Engineer: The target is bacterial 6,7-dimethyl-8-ribityllumazine synthase: MAGTPKAGDIPHLPGCRVLLVAAPYHAAIVAMLEAGARRVLDAAKVEVERAEVPGALEIPAAVALAHRLGRFDAHVALGCVVRGETFHFEIVAMESARGLVDLAVREGVIVGNGILTVDSLEQARVRADPAGEDRGGHAALAALRLLALRRSWEAGR

The starting minibinder is: MSYKEQFIKILDELIEKYAENPNVKSFELIKDFLEKKLKKNPKLKKYLEKEYRGEEQLIGVAYMAVFNKKSGIVKNGKEFVEYYEKNIGKR

Predicted structure:
């Protein structure tokens, strides 16, 4: 991904509602992800609501609960998982990603995955920086592109 | 001057230094600036760390202020604090 999403590449989706689900463990990193995501969502003219969960493993569950309420058109997941010396890193990274993929594929839930899984906080900062790789902005863009795709299919155009 | 107003002034300084530069960089420059300012005012530091739920999140909040100004979401530190309280800082 080459830099922050450009305004011309962001779908314009006024009236759509997007849930931003943040797990602020490594809070500075997640704040960077959120800043990038919010720039993209603002440019798309969507309405944004925020939910906060303790960690990355809770993000799929929060998205599932929100989906069942029927109030959101798309979701953006923001989190940061850093490799440690224990087995827990792999469980958190794998099961959070699997949870989101399962929701998307099995339930048709639109979710942009902005959960970083990295070897160090330095690596996380490089990826999260919205002036650089902007992984939060790209997660938001991915969600918006899927939403735009679905709406184009529903309109039969 | 209240602690909130003192923070708003720090955010305005951060914005002036880092948001208008098209190459305003990462986290590290903003982190270092904020840490330097708060070292000189430990009472404000303690207040802000409580208000923003920790040092790490406070640094992230300062980063958000700079980037939101760069992105045009807010015009200044006062608008950012209002934005944050409405959209992010809720429980």
């Amino acid at each position: 991904m080459a830099g922050t999403p450009k305004a011309g590449d962001i779908p314009h989706l006024p009236g759509c509602r997007v849930l931003l689900v943040a797990a602020p463990y490594h809070a500075a990193i997640v704040a960077m992800l959120e800043a990038g995501a919010r720039r993209v969502l603002d440019a798309a003219k969507v309405e944004v609501e925020r939910a906060e969960v303790p960690g990355a493993l809770e993000i799929p569950a929060a998205v599932a609960l929100a989906h069942r309420l029927g109030r959101f058109d798309a979701h953006v997941a923001l989190g940061c998982v850093v490799r440690g010396e224990t087995f827990h890193f792999e469980i958190v990274a794998m099961e959070s990603a699997r949870g989101l993929v399962d929701l998307a594929v099995r339930e048709g839930v639109i979710v942009g995955n902005g959960i970083l899984t990295v070897d160090s906080l330095e690596q996380a900062r490089v990826r999260a920086d919205p002036a650089g790789e902007d992984r939060g902005g790209h997660a938001a863009l991915a969600a918006l592109r899927l939403l735009a795709l679905r709406r184009s299919w529903e309109a039969g155009r | 001057m209240s602690y909130k107003e003192q923070f708003i002034k720090i955010l305005d300084e951060l914005i002036e230094k880092y948001a208008e530069n098209p190459n305003v960089k990462s986290f590290e420059l903003i982190k270092d600036f904020l840490e330097k300012k708060l070292k000189k005012n430990p009472k404000l530091k303690k207040y802000l760390e409580k208000e923003y739920r920790g040092e790490e999140q406070l640094i992230g909040v300062a980063y958000m202020a700079v980037f939101n100004k760069k992105s045009g979401i807010v015009k200044n530190g006062k608008e950012f604090v209002e934005y944050y309280e409405k959209n992010i800082g809720k429980r």

All structures and binding effects here are computed, with no binder made or measured.

What does mutating Phe27 to Pro, in the binder's second helix, do?

Analyst: It scores far below the start. The phenyl ring rests against the target's Ala28, Met32 and Arg125, whereas the proline variant has no reliable placement. Proline probably both removes that packing and strains the helix.

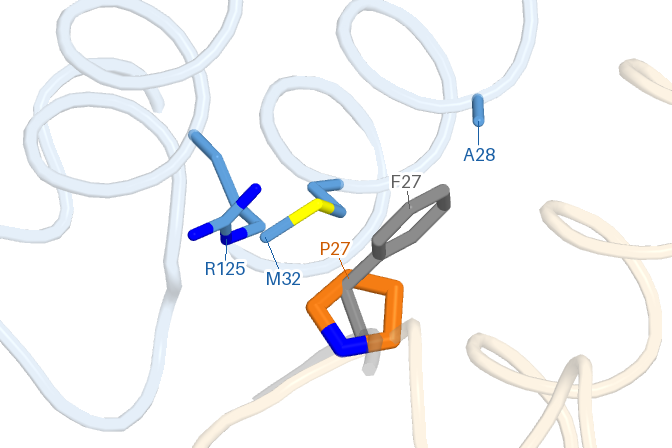
Binder Phe27 to Pro beside target Ala28, Met32 and Arg125, with the old side chain gray, the new one orange and target residues blue. The close-ups each come from a single predicted structure, whose polar contacts are dashed; some don't hold up in repeat predictions, and the text doesn't count them.

Engineer: And Ile73 to Trp, in a binder loop?

Analyst: The calculation strongly disfavors it. Isoleucine only grazes the target's Arg38, Arg39 and Asp42, yet with tryptophan the docking becomes uncertain. There may be too little room for an indole.

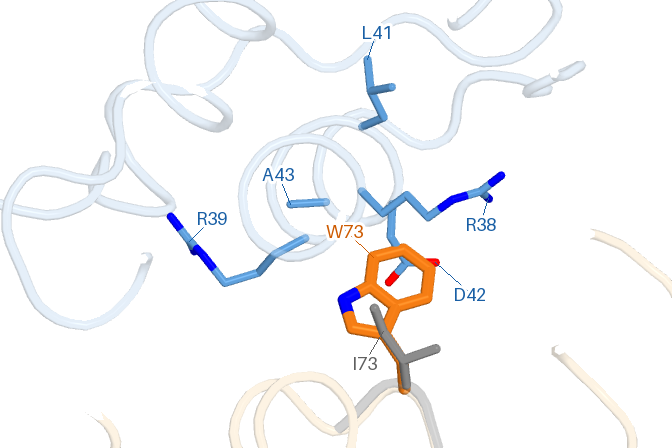
Ile73 to Trp, overlaid on the earlier pose, near target Arg38, Arg39 and Asp42.

Engineer: What about Arg53 to Gly, also in a binder loop?

Analyst: It is predicted to bind more weakly. Arginine forms a salt bridge with target Glu52, while glycine makes no lasting contact. Binder Met64 also loses its packing against target Glu34, so the cost may extend beyond the charge pair.

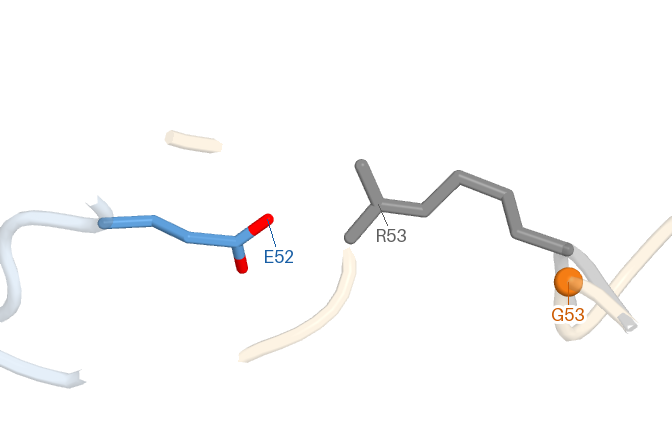
Arg53 to Gly, shown with target Glu52.

Engineer: How does Tyr83 to Asp fare, in the binder's fifth helix?

Analyst: The modelled interface deteriorates sharply. Tyrosine hydrogen-bonds to target Arg38, and the variant finds no dependable binding position. Aspartate can pair with arginine, but may be too short to do so here.

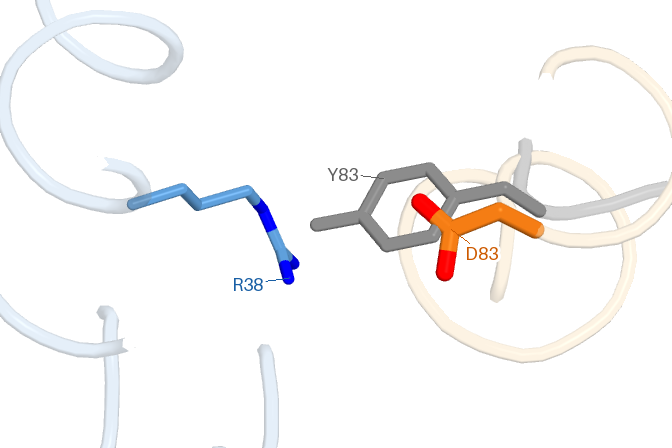
Tyr83 to Asp, shown with target Arg38.

Engineer: In the same helix, what comes of Ile88 to Leu?

Analyst: It is far inferior by the score. Isoleucine lies against target Arg38 and Arg50, and leucine leaves the binder's placement in doubt. Since the two are isomers, the branching of the side chain seems to matter.

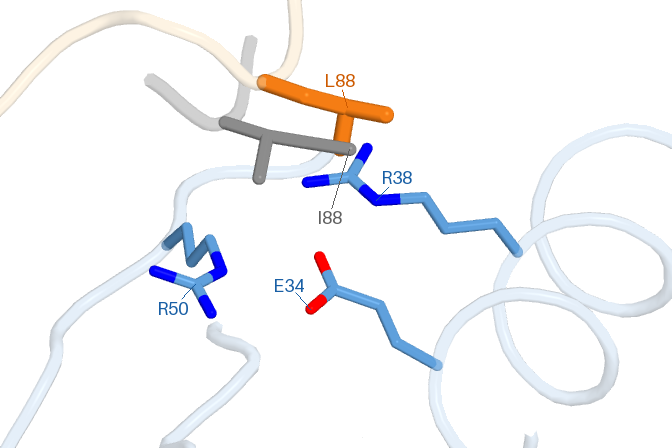
Ile88 to Leu among target Glu34, Arg38 and Arg50.

Engineer: The next step pairs Ser71 to Glu, in the binder's fourth helix, with Asn87 to Tyr, in its fifth. What happens?

Analyst: The pair scores far below the start. Originally the serine sits against target Arg39, and the asparagine has a backbone hydrogen bond with target Arg38. The variant gives no trustworthy complex, and neither mutation can be blamed alone.

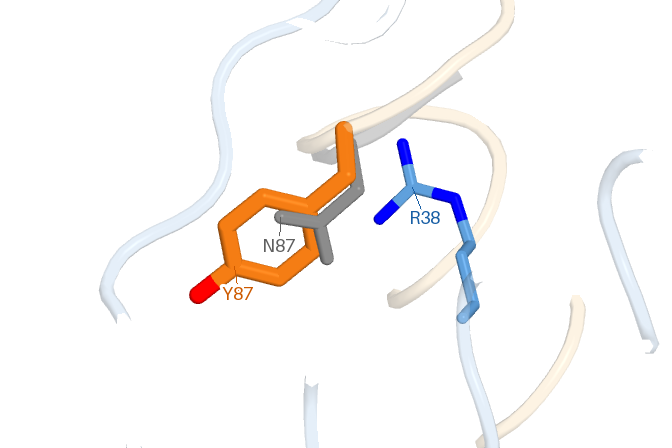
Asn87 to Tyr, shown with target Arg38.

Engineer: What about Arg53 to Lys in the binder's loop, together with Tyr63 to Trp in its fourth helix?

Analyst: Predicted binding is much weaker. Arginine pairs with target Glu52, while tyrosine contacts target Met32 and Pro130 and hydrogen-bonds to Asp129. The variant cannot be placed reliably. Lysine's shorter reach or tryptophan's bulk and missing hydroxyl could be responsible, although charge and aromatic character are preserved.

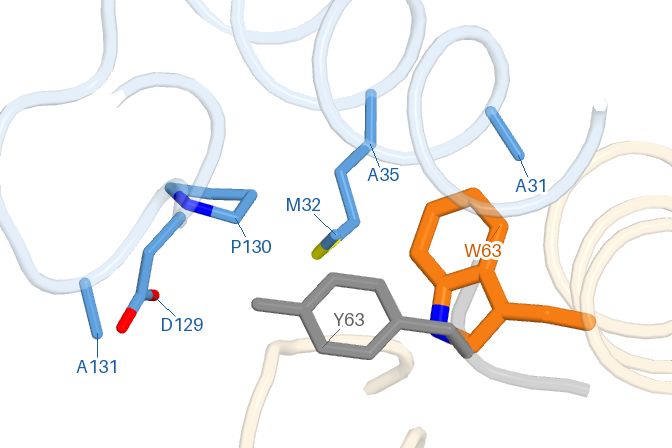
Tyr63 to Trp near target Met32, Asp129 and Pro130.

Engineer: And Phe27 to Gly with Asn68 to Ser, in the binder's second and fourth helices?

Analyst: That is heavily disfavored by the calculation, and no clear binding mode emerges. Glycine removes the ring that covers target Ala28, Met32 and Arg125, whereas the asparagine has no stable contact to lose. The ring is the likelier cause, though this step doesn't isolate it.

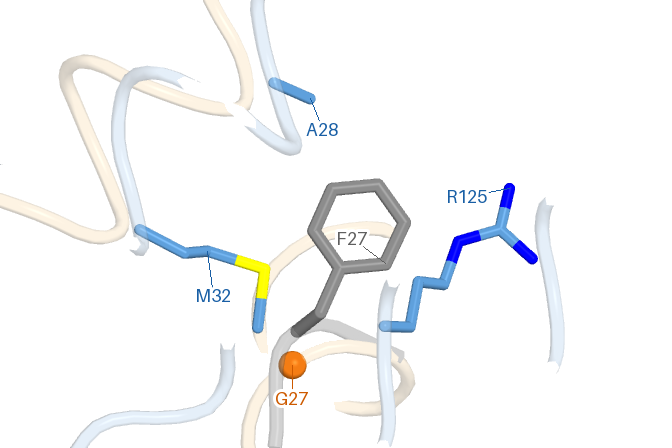
Phe27 to Gly, overlaid on the earlier pose, with target Ala28, Met32 and Arg125.

Engineer: How do Glu56 to Leu and Ser71 to Glu do together, both in the binder's fourth helix?

Analyst: They score far below the start. Glu56 nestles against target His26, Ala27 and Ala28 and hydrogen-bonds to the backbone of Ala27, which a leucine side chain cannot do. Ser71 meets target Arg39. With both replaced, the docking is unresolved and their effects can't be separated.

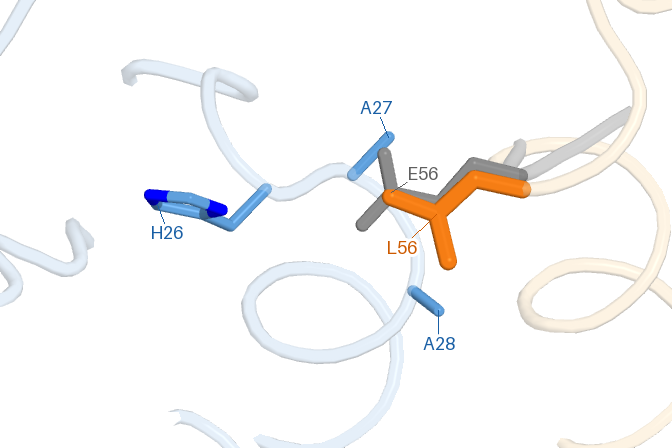
Glu56 to Leu, overlaid on the earlier pose, with target His26, Ala27 and Ala28.

Engineer: What does binder Tyr63 to Arg do alone?

Analyst: The modelled interface deteriorates badly, leaving no convincing placement. Arginine could in principle pair with target Asp129, but lacks the ring that lies on target Met32 and Pro130. The site seems to suit a ring bearing a hydroxyl, which also fits the tryptophan result.

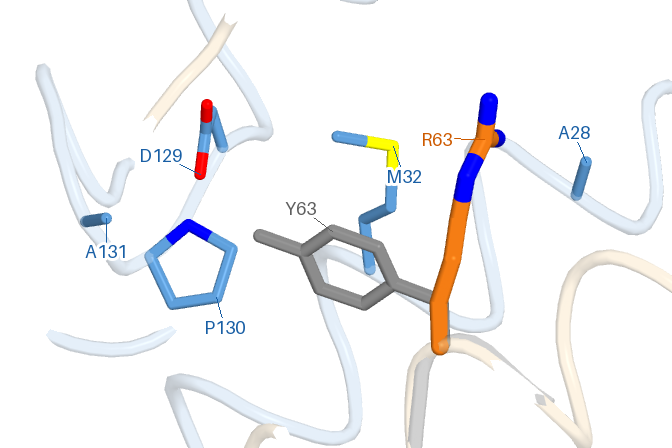
Tyr63 to Arg, overlaid on the earlier pose, near target Met32, Asp129 and Pro130.

Engineer: And Val24 to Glu, in a binder loop?

Analyst: It scores above the start and becomes the running best, so Glu24 is carried forward. Valine has no persistent contact, while glutamate brushes target Arg125 and Asp129. Attraction to the arginine may help, but the aspartate shares glutamate's charge, so these light contacts don't fully explain the gain.

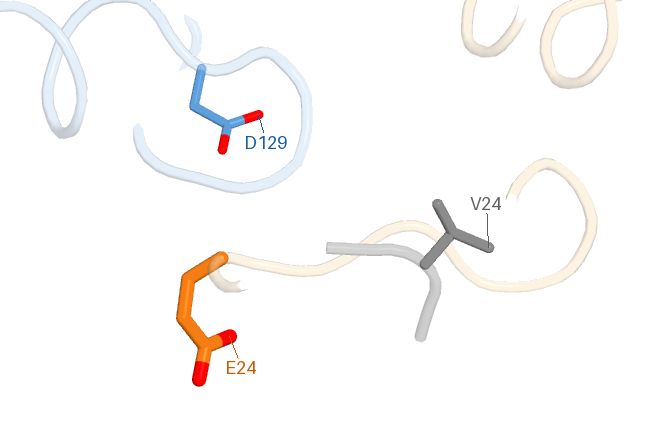
Val24 to Glu near target Asp129, with the old binder overlaid on the new pose.

Engineer: On that background, what about Phe27 to Arg in the binder's second helix?

Analyst: It is far inferior to the running best by the score, and its position on the target is uncertain. A positive charge replaces the ring beside target Ala28, Met32 and Arg125. Repulsion may contribute, but the loss of aromatic packing is what proline, glycine and arginine have in common.

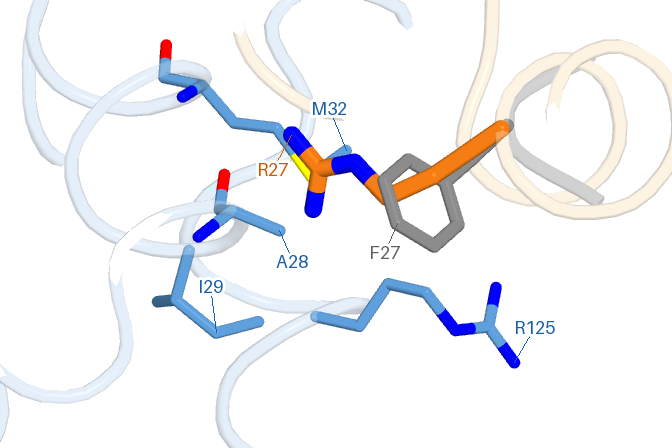
Phe27 to Arg, overlaid on the earlier pose, near target Ala28, Met32 and Arg125.

Engineer: How does Gln57 to Ile fare, in the binder's fourth helix?

Analyst: It is predicted to bind much more weakly. Glutamine leans on target Ala27, and the isoleucine variant has no well-defined docking. A side chain branched close to the backbone may fit poorly where a flexible, polar one lies.

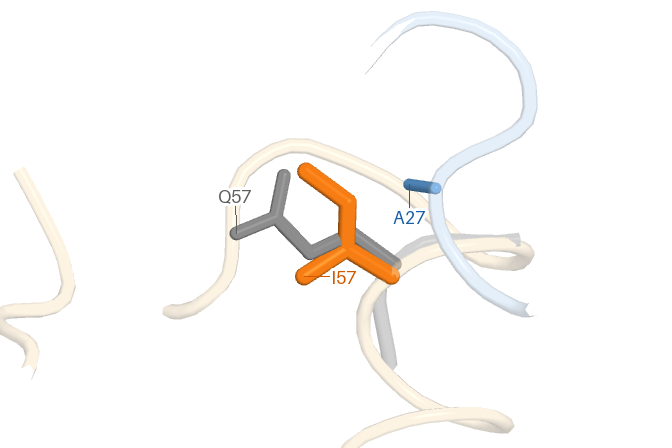
Gln57 to Ile, shown with target Ala27.

Engineer: What if binder Glu56 to Leu is the only mutation to the running best?

Analyst: The calculation strongly disfavors it. No credible arrangement replaces the fit against target His26, Ala27 and Ala28. Leucine is therefore enough to cause a large drop, plausibly because the hydrogen bond to the target's backbone is lost.

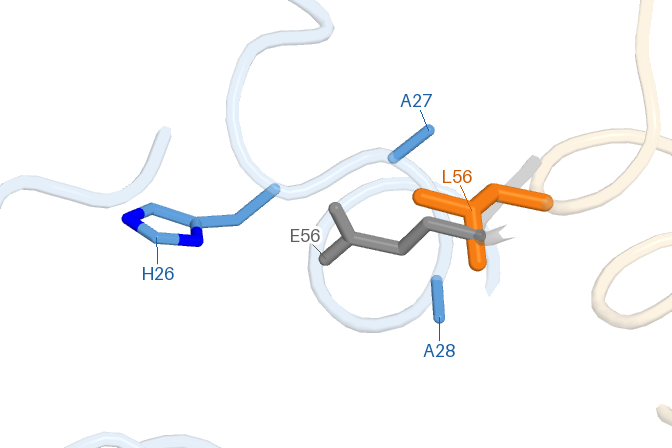
Glu56 to Leu beside target His26, Ala27 and Ala28.

Engineer: What about Gln57 to Glu with Asn68 to Phe, both in the binder's fourth helix?

Analyst: The modelled interface improves, and both mutations join the running best. Glutamate keeps the contact with target Ala27 and, unlike isoleucine, preserves glutamine's shape. Asn68 only skims target Ala35 on this background, whereas phenylalanine settles against both Ala35 and Arg38. Binder Ile73 also gains packing with target Arg39. A ring covering alanine's methyl group and arginine's long side chain is a plausible benefit, but neither mutation is tried alone.

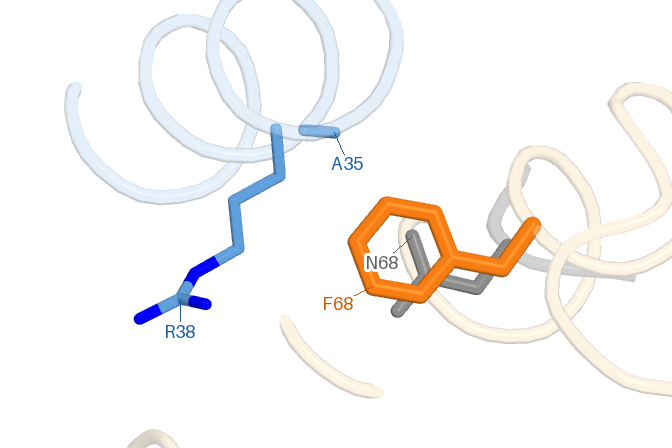
Asn68 to Phe beside target Ala35 and Arg38.

Engineer: And Pro22 to Phe, in a binder loop?

Analyst: It is predicted to bind more tightly than the running best, and is kept. Proline scarcely reaches target Ala131, while phenylalanine presses against it, and binder Glu24 now does too. The gain may come from the larger nonpolar surface, or from the loop adjusting once proline's constraint is gone.

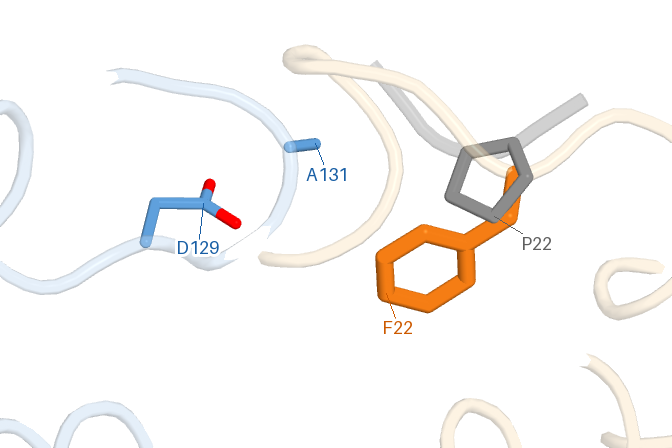
Pro22 to Phe near target Asp129 and Ala131.

Engineer: Which design is best overall?

Analyst: The one carrying Pro22 to Phe, Val24 to Glu, Gln57 to Glu and Asn68 to Phe. It scores far above the start, and its interface is predicted with confidence.

Its sequence is: MSYKEQFIKILDELIEKYAENFNEKSFELIKDFLEKKLKKNPKLKKYLEKEYRGEEELIGVAYMAVFFKKSGIVKNGKEFVEYYEKNIGKR

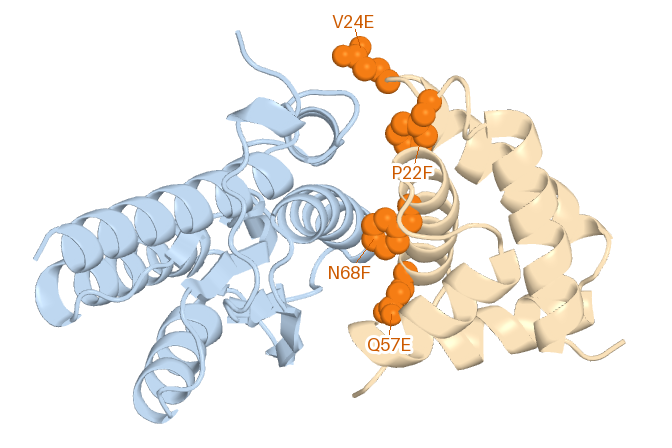
The whole final complex, with the target pale blue, the binder pale orange and side chains that differ from the start as orange spheres.

Engineer: What does this target want from a binder?

Analyst: The predictions favor aromatic rings around target Met32: binder Phe27, which also meets target Ala28 and Arg125, and binder Tyr63, which hydrogen-bonds to target Asp129. They also favor specific polar partners, with binder Glu56 at the backbone of target Ala27 and Ala28, binder Arg53 at target Glu52, and binder Tyr83 at target Arg38. Binder Ile88 supplies a branched, nonpolar fit against that same arginine.

Around these anchors, the favored designs add phenylalanine at binder position 22, against target Ala131, with glutamate nearby at 24. They also pair binder Phe68, over target Ala35 and Arg38, with an unbranched, polar Glu57.

The calculation argues against removing the anchoring rings or polar partners, and against tryptophan at binder position 73 or isoleucine at 57. Even a swap as mild as Ile88 to Leu is predicted to be costly.